Designing a minibinder against an acyl dehydratase

This site on an acyl dehydratase from Alphaproteobacteria poses a mixed chemical problem: a strand edge with exposed backbone lies beside acidic, basic and nonpolar side chains and histidine-bearing turns. A binder must cover the greasy patches without leaving polar groups unpartnered. Every structure and binding verdict here comes from computation, not experiment.

Target sequence: MVPDDTLLFQYSALGFNSHRIHLDRAYARDVEGFPDLVVNGGLTTLLLTEHLRTAHGVSPSALKARYLAPLFCARPMTLSAEARADGWGLRAFDDAGRLAVDITVEA

Starting binder, 81 residues: GLRITGRRGGLTLELVDVEGLSQEEAAKKAAEEVAKRRDELPPKDSFSAIVKFKDEDNEPNMVIVRFTIDKNGKVSYKIIN

A model of the two together, with the target as the first chain:
Amino acid sequence: MVPDDTLLFQYSALGFNSHRIHLDRAYARDVEGFPDLVVNGGLTTLLLTEHLRTAHGVSPSALKARYLAPLFCARPMTLSAEARADGWGLRAFDDAGRLAVDITVEA
Amino acid sequence: GLRITGRRGGLTLELVDVEGLSQEEAAKKAAEEVAKRRDELPPKDSFSAIVKFKDEDNEPNMVIVRFTIDKNGKVSYKIIN
């Protein structure tokens, strides 16, 4: 999936996460030195838990997120859900195949 | 200890020789290091960075933090993931 600035705006508005790195591309690039808008950590978590729900019918009771690298607007990410003995592993990979978010879910 | 890297992809502050940190503890420790090494960091009253650390399970983790430096040189922080 490819996050765009509209999705980042919608998540930021609904989640009251209005930090400029998520909303102001010129600020993110020119002031903070990021290549584009930074995807909200909460948005990636939501996308991963929604993937788990739609693909496998599972709603998490508890989760722990590890953030390993930032994800950026207009760059594809790959979402995966893997069943484990006592829950699920949810992972997001960036456009270079690097693991960016790793969530452990208890079922 | 603090390792400062990266202009491409944003400023990265890696906490070294520490482990077992929560996101809040990592942000706080990074702010203490920013205060000590301000002359090696952007000459701005406010900036953001990727803070890399070893979390409570001793696994790699990161948090994005905004640092604000007041007129007295005091550094405050806010997690902005």
């Amino acid at each position: 999936m490819v996050p765009d600035d509209t999705l980042l705006f919608q998540y930021s508005a609904l989640g009251f996460n209005s930090h400029r790195i998520h909303l102001d591309r010129a600020y993110a690039r020119d002031v903070e030195g990021f290549p584009d808008l930074v995807v909200n950590g909460g948005l990636t978590t939501l996308l991963l838990t929604e993937h788990l729900r739609t693909a496998h019918g599972v709603s998490p009771s508890a989760l722990k997120a590890r953030y390993l690298a930032p994800l950026f607007c207009a760059r594809p990410m790959t979402l995966s859900a893997e069943a484990r003995a006592d829950g699920w592993g949810l992972r997001a990979f960036d456009d270079a195949g690097r693991l960016a978010v790793d969530i452990t879910v208890e079922a | 200890g603090l390792r400062i890297t990266g202009r491409r992809g944003g400023l990265t502050l890696e906490l070294v020789d520490v482990e077992g940190l929560s996101q809040e503890e990592a942000a706080k420790k990074a702010a203490e290091e920013v205060a000590k090494r301000r002359d090696e960091l952007p000459p701005k009253d406010s900036f953001s960075a990727i803070v890399k650390f070893k979390d409570e399970d001793n696994e790699p983790n990161m948090v994005i933090v905004r640092f604000t430096i007041d007129k007295n040189g005091k550094v405050s922080y806010k997690i902005i993931n």

Edits always refer to the binder. Each mutant is built from, and compared with, the best design so far, called the incumbent.

1. What follows from G10T and I80N in loops, with N61V and M62V in strand 4? Result: The mutant is inferior by the score. Valine 61 cannot make asparagine's hydrogen bond to the target Y67 backbone. Valine 62 keeps its backbone pairing but loses methionine's packing on target Y67 and P70. These losses may outweigh the new contacts of binder T10 with target F34 and binder N80 with target H22.

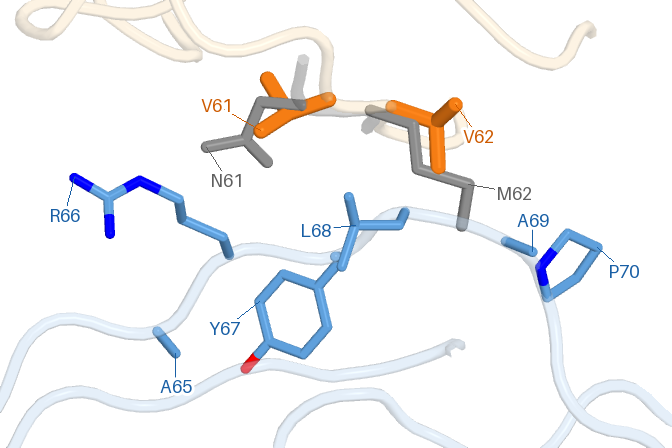
M62V and N61V beside target A65 to P70, with old side chains gray, new ones orange and target residues blue. Here and below, any dashes link polar atoms that lie close in one sampled model; the text counts only contacts that most of the models share.

2. How does the binder fare with K44E in a loop and D55P in strand 3? Result: The pair is predicted to destabilize the complex greatly, and no reliable pose emerges. In the incumbent, K44 hydrogen-bonds to the target V31 backbone and D55 forms a salt bridge with target K64. Neither replacement can do the same, and proline may also distort the strand.

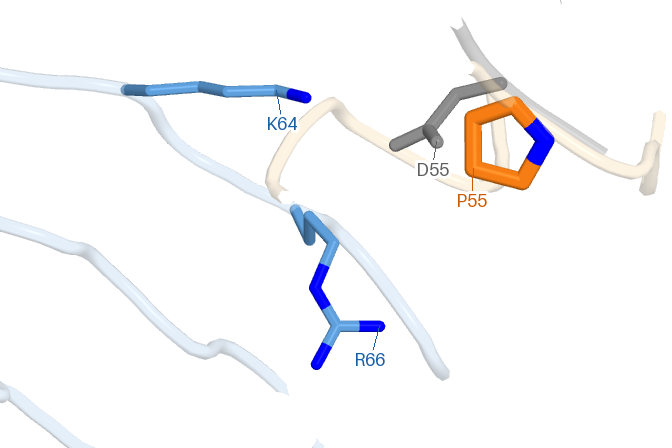
D55P laid onto the incumbent's pose, near target K64 and R66.

3. What about Q23K in helix 1 with I80L? Result: By the score, this mutant is inferior. Position 23 only grazes target Y67 either way. Leucine 80 still packs on target H19 and I21, but the backbone hydrogen bond to H22 disappears, as does binder I50's contact with target F34. Side-chain shape may matter here, beyond greasiness.

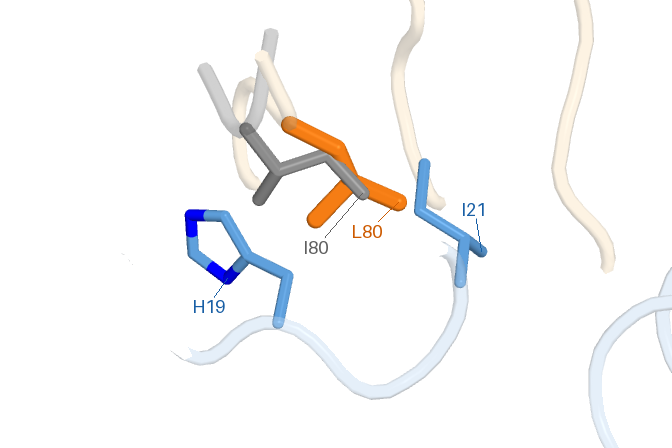
I80L beside target H19 and I21.

4. How do E59D in strand 4 and I80R compare? Result: They are predicted to destabilize the complex. Binder D59 gains a salt bridge to target K64, but R80 keeps only target H19, losing I21 and H22. Backbone bonds from binder P60 and N81 also vanish, suggesting that the added charge pair cannot repay a poorer fit.

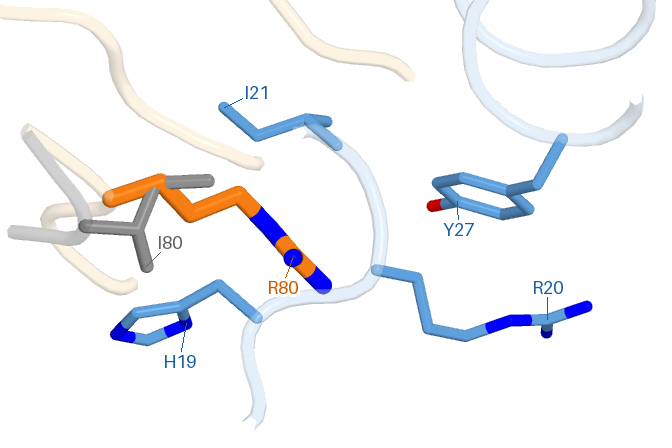
I80R among target H19, R20, I21 and Y27.

5. What happens with K44P, F47M and S48L in strand 3, and I64E in strand 4? Result: The mutant is inferior by the score, and it docks differently. Binder S48 gives up its hydrogen bonds to target E32, with leucine resting on target S18 and H19 instead. Binder E64 meets target H22 rather than I21. Swapping polar and nonpolar character at these positions plausibly drives the shift.

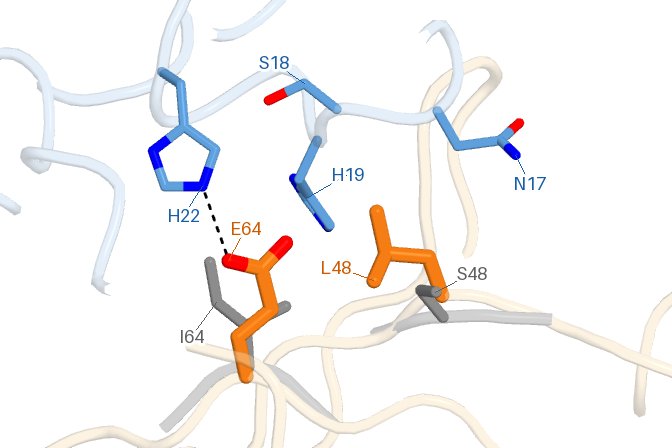
S48L and I64E near target N17, S18, H19 and H22, with the old binder laid onto the new pose.

6. What do E14G in strand 2 and M62I do? Result: Together they are predicted to destabilize the complex. Isoleucine 62 preserves the backbone pairing with target Y67 but, like valine, misses P70. Methionine's longer chain may fit better, although glycine 14, which makes no lasting target contact, could also loosen its strand.

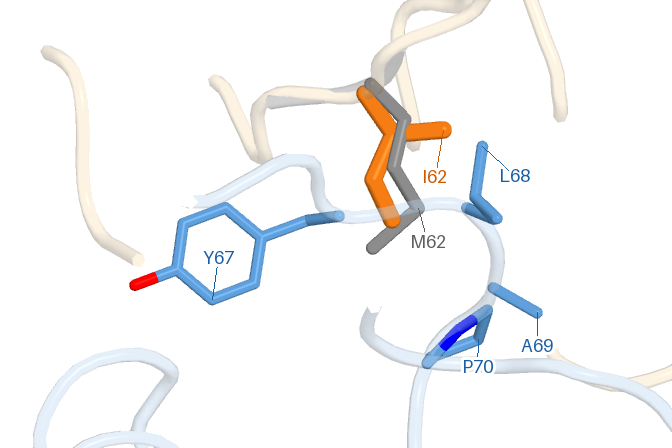
M62I against target Y67, L68, A69 and P70.

7. How does I64L perform alongside I80F? Result: The score marks it inferior. Both original isoleucines pack on target I21. Leucine 64 merely brushes it, while phenylalanine 80 retains only target H19 and loses the backbone bond to H22. The ring may be too bulky for this spot.

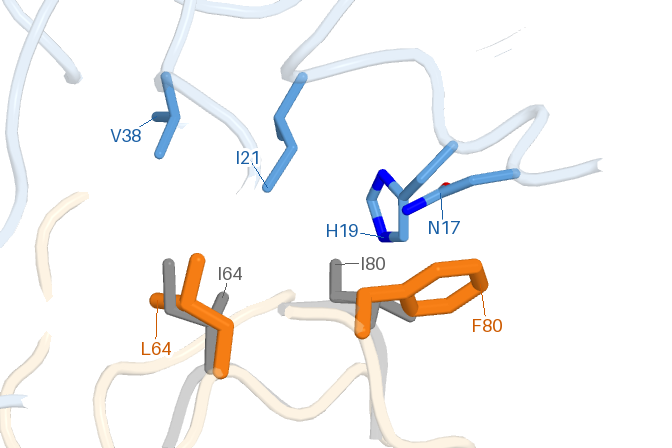
I80F and I64L near target N17, H19, I21 and V38.

8. What comes of P60E, N61W and R66I in strand 4, plus terminal N81S? Result: This set is predicted to destabilize the complex. Tryptophan 61 spreads over target K64 to R66 but drops the hydrogen bond to Y67. Isoleucine 66 abandons arginine's bonds to target Y27 and E32. Binder D55 and D57 lose target K64, and a new bridge from binder E59 to target R66 apparently cannot compensate.

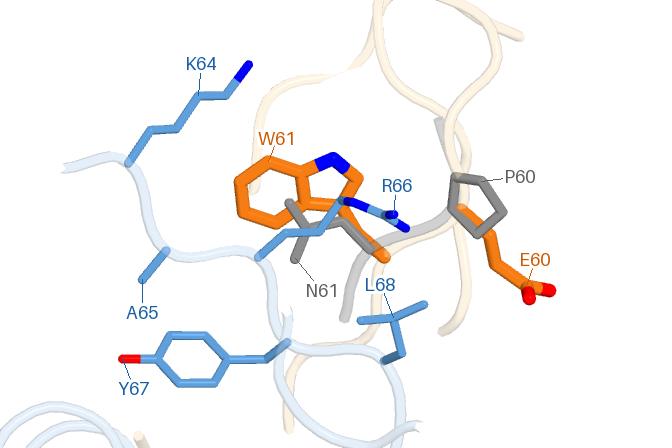
N61W and P60E along target K64 to L68.

9. What is the effect of the loop edit R7A with Q23K, E59V and R66I? Result: The mutant is far inferior by the score and has no dependable pose. Binder E59 normally lies against target R66, and the binder's own R66 pairs with target E32. Removing both charges may spoil the electrostatic match, though no edit is tested alone.

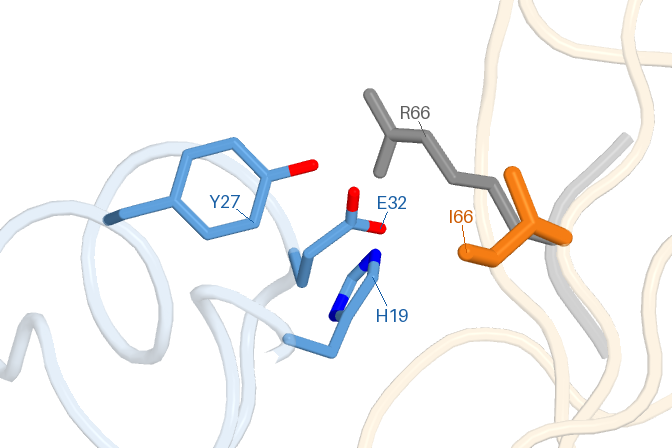
R66I with target H19, Y27 and E32.

10. How do F53Y in strand 3 and R66K fare? Result: The score is essentially unchanged, so the incumbent stays. Position 53 has no persistent target contact. Lysine 66 keeps the positive charge but loses the bridge to target E32 and only skims Y27, suggesting that arginine's particular bonds are dispensable.

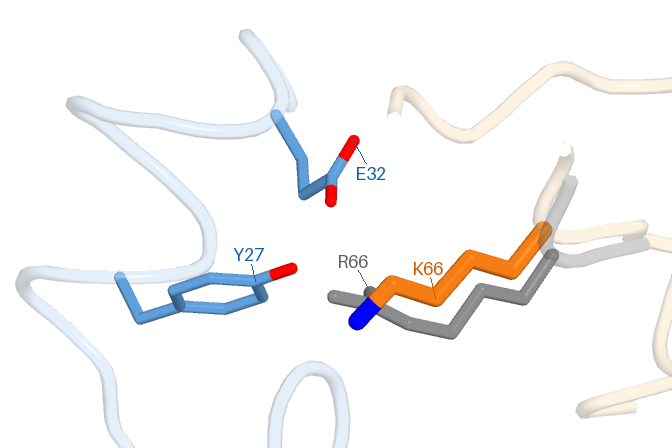
R66K near target Y27 and E32.

11. What do the loop edits E56L and I80S bring? Result: This mutant is superior by the score and becomes the incumbent. Position 56 makes no steady contact. Serine 80 stays against target H19 and hydrogen-bonds to H22, although packing on target I21 is lost. Binder S48 gains a bond to target H19, and binder E59 bridges to target K64 and R66. A small hydroxyl may let the interface settle better.

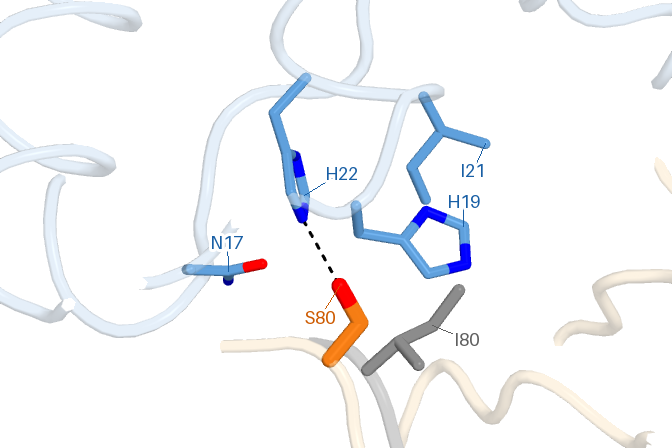
I80S among target N17, H19, I21 and H22.

12. Where do G10D, K44N, R66H and N81Y lead? Result: Predicted stability is about level, and the edits are not kept. Tyrosine 81 trades a backbone bond to target G42 for packing on V38, G41 and Y67. Binder H66 and G9 bond to target E32, and binder R8 replaces K44 at target V31. Lost hydrogen bonds to target H19 and H22 may cancel these gains.

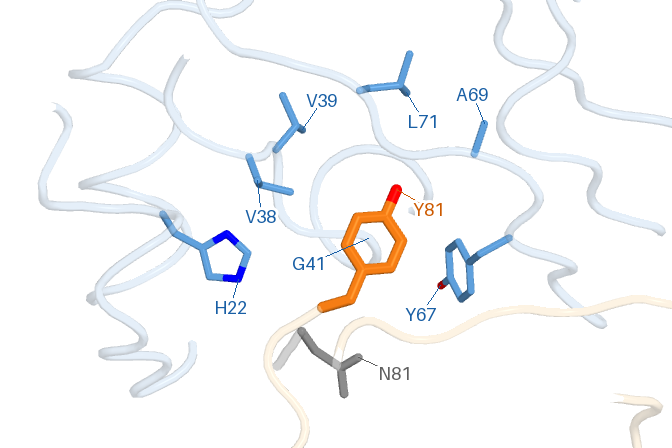
N81Y near target H22, V38, G41 and Y67.

13. How about S48N and R66K, with Y77P and K78R in strand 5? Result: The combination is predicted to stabilize the complex and is carried forward. Asparagine 48 keeps serine's bonds to target E32 and exchanges H19 for Y27 and I21. Binder R78 now packs on and hydrogen-bonds to target H19, which also bonds to the binder I79 backbone. Binder P77 and K66 make little or no contact, so the longer polar groups at 48 and 78 are the likelier contributors.

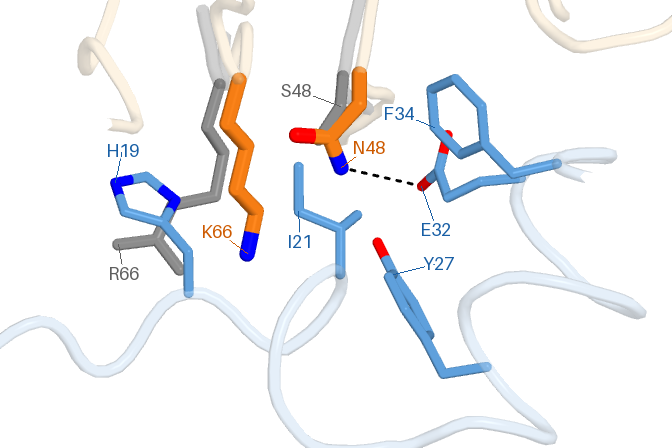
S48N and R66K among target H19, I21, Y27, E32 and F34.

14. What follows from F47A and I50L in strand 3, with D57S and E59Q? Result: A large destabilization is predicted, with no trustworthy pose. Neutral replacements at 57 and 59 cannot keep the salt bridges to target K64 and R66, a plausible cause. Removing the F47 ring might also unsettle the binder's fold.

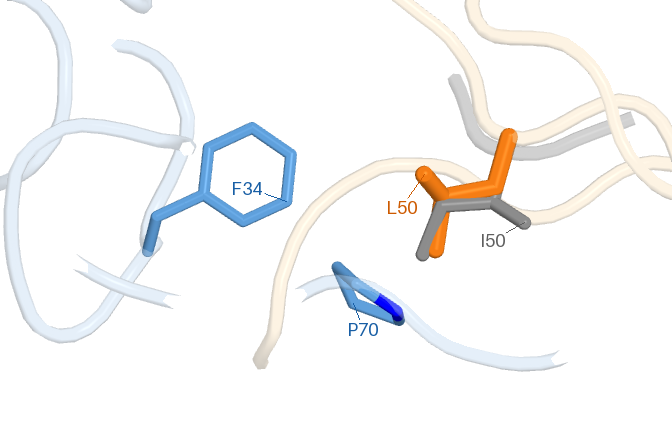
I50L with target F34 and P70.

15. And I50L paired with V65A in strand 4? Result: Superior by the score, this mutant takes over as incumbent. Leucine covers target F34 and P70 just as isoleucine does, and position 65 makes no lasting contact. Binder S80 adds a hydrogen bond to target N17, but the edited residues' contacts do not explain the gain. I50L alone seems unlikely to account for the previous outcome.

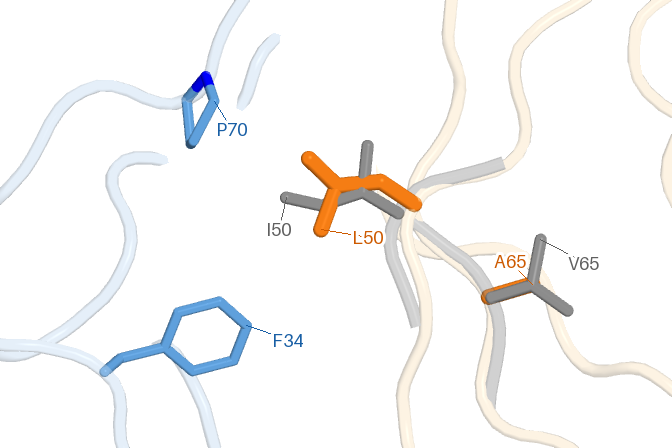
I50L and V65A, shown with target F34 and P70.

16. What happens with the loop edits K44W and L56E? Result: They are predicted to stabilize the complex, and both are kept. Neither new residue holds a target contact. Binder R8 takes over K44's bond to the target V31 backbone and adds a salt bridge to E32. Binder N48 exchanges target Y27 for F34, and binder E59 releases target K64. The benefit seems indirect, and restoring E56 suggests that leucine is not needed there.

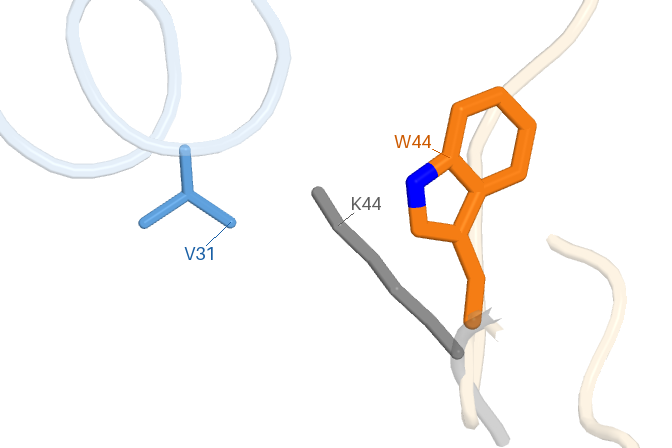
K44W near target V31.

17. How do E59S and M62V compare with the incumbent? Result: The mutant is far inferior by the score, and its pose cannot be placed with confidence. Serine removes the charge facing target R66, while valine shortens the side chain lying across target Y67, L68 and A69. Weakening both grips on one target segment may explain the drop.

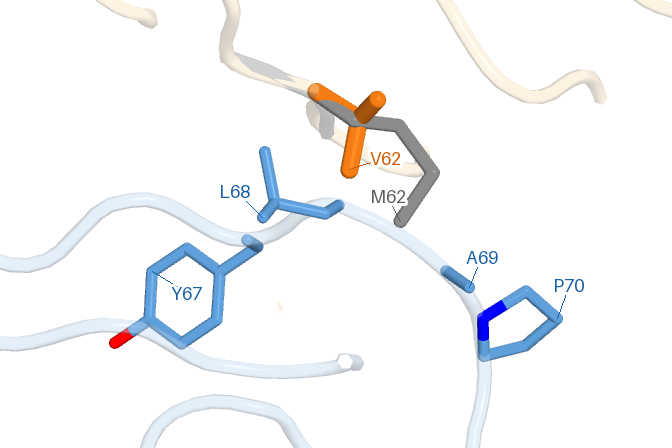
M62V beside target Y67, L68, A69 and P70.

The best design overall is mutant 16, carrying K44W, S48N, I50L, V65A, R66K, Y77P, K78R and I80S. It is far superior to the start by the score, and its interface is predicted with confidence.

Final sequence: GLRITGRRGGLTLELVDVEGLSQEEAAKKAAEEVAKRRDELPPWDSFNALVKFKDEDNEPNMVIAKFTIDKNGKVSPRISN

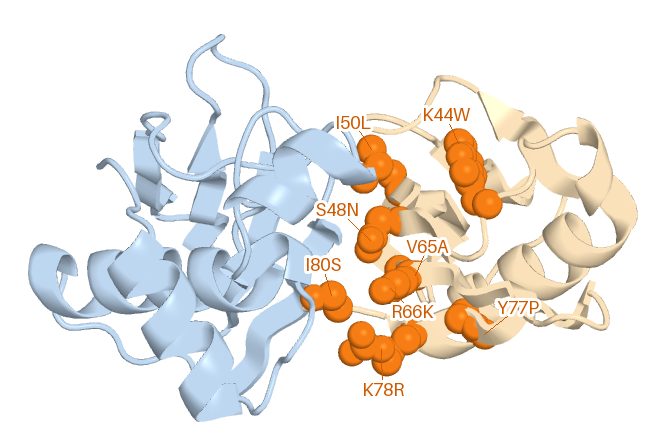
The final complex, with the target pale blue, the binder pale orange and side chains that differ from the start as orange spheres.

The predictions favor a binder that pairs its backbone with target R66 and Y67 through positions 60 and 62, with asparagine at 61 for hydrogen bonding and methionine at 62 for packing. Acids at binder 55, 57 and 59 complement target K64 and R66. Around target E32, they favor R8, the G9 backbone and a polar amide at 48, while nonpolar L50 covers target P70. Near target N17, H19 and H22, they favor arginine at 78 and small, polar serine at 80.

The predictions disfavor neutralizing the binder's acidic patch, placing β-branched residues at 62, or putting bulky residues at 80. Because every mutant combines edits, these preferences remain inferences.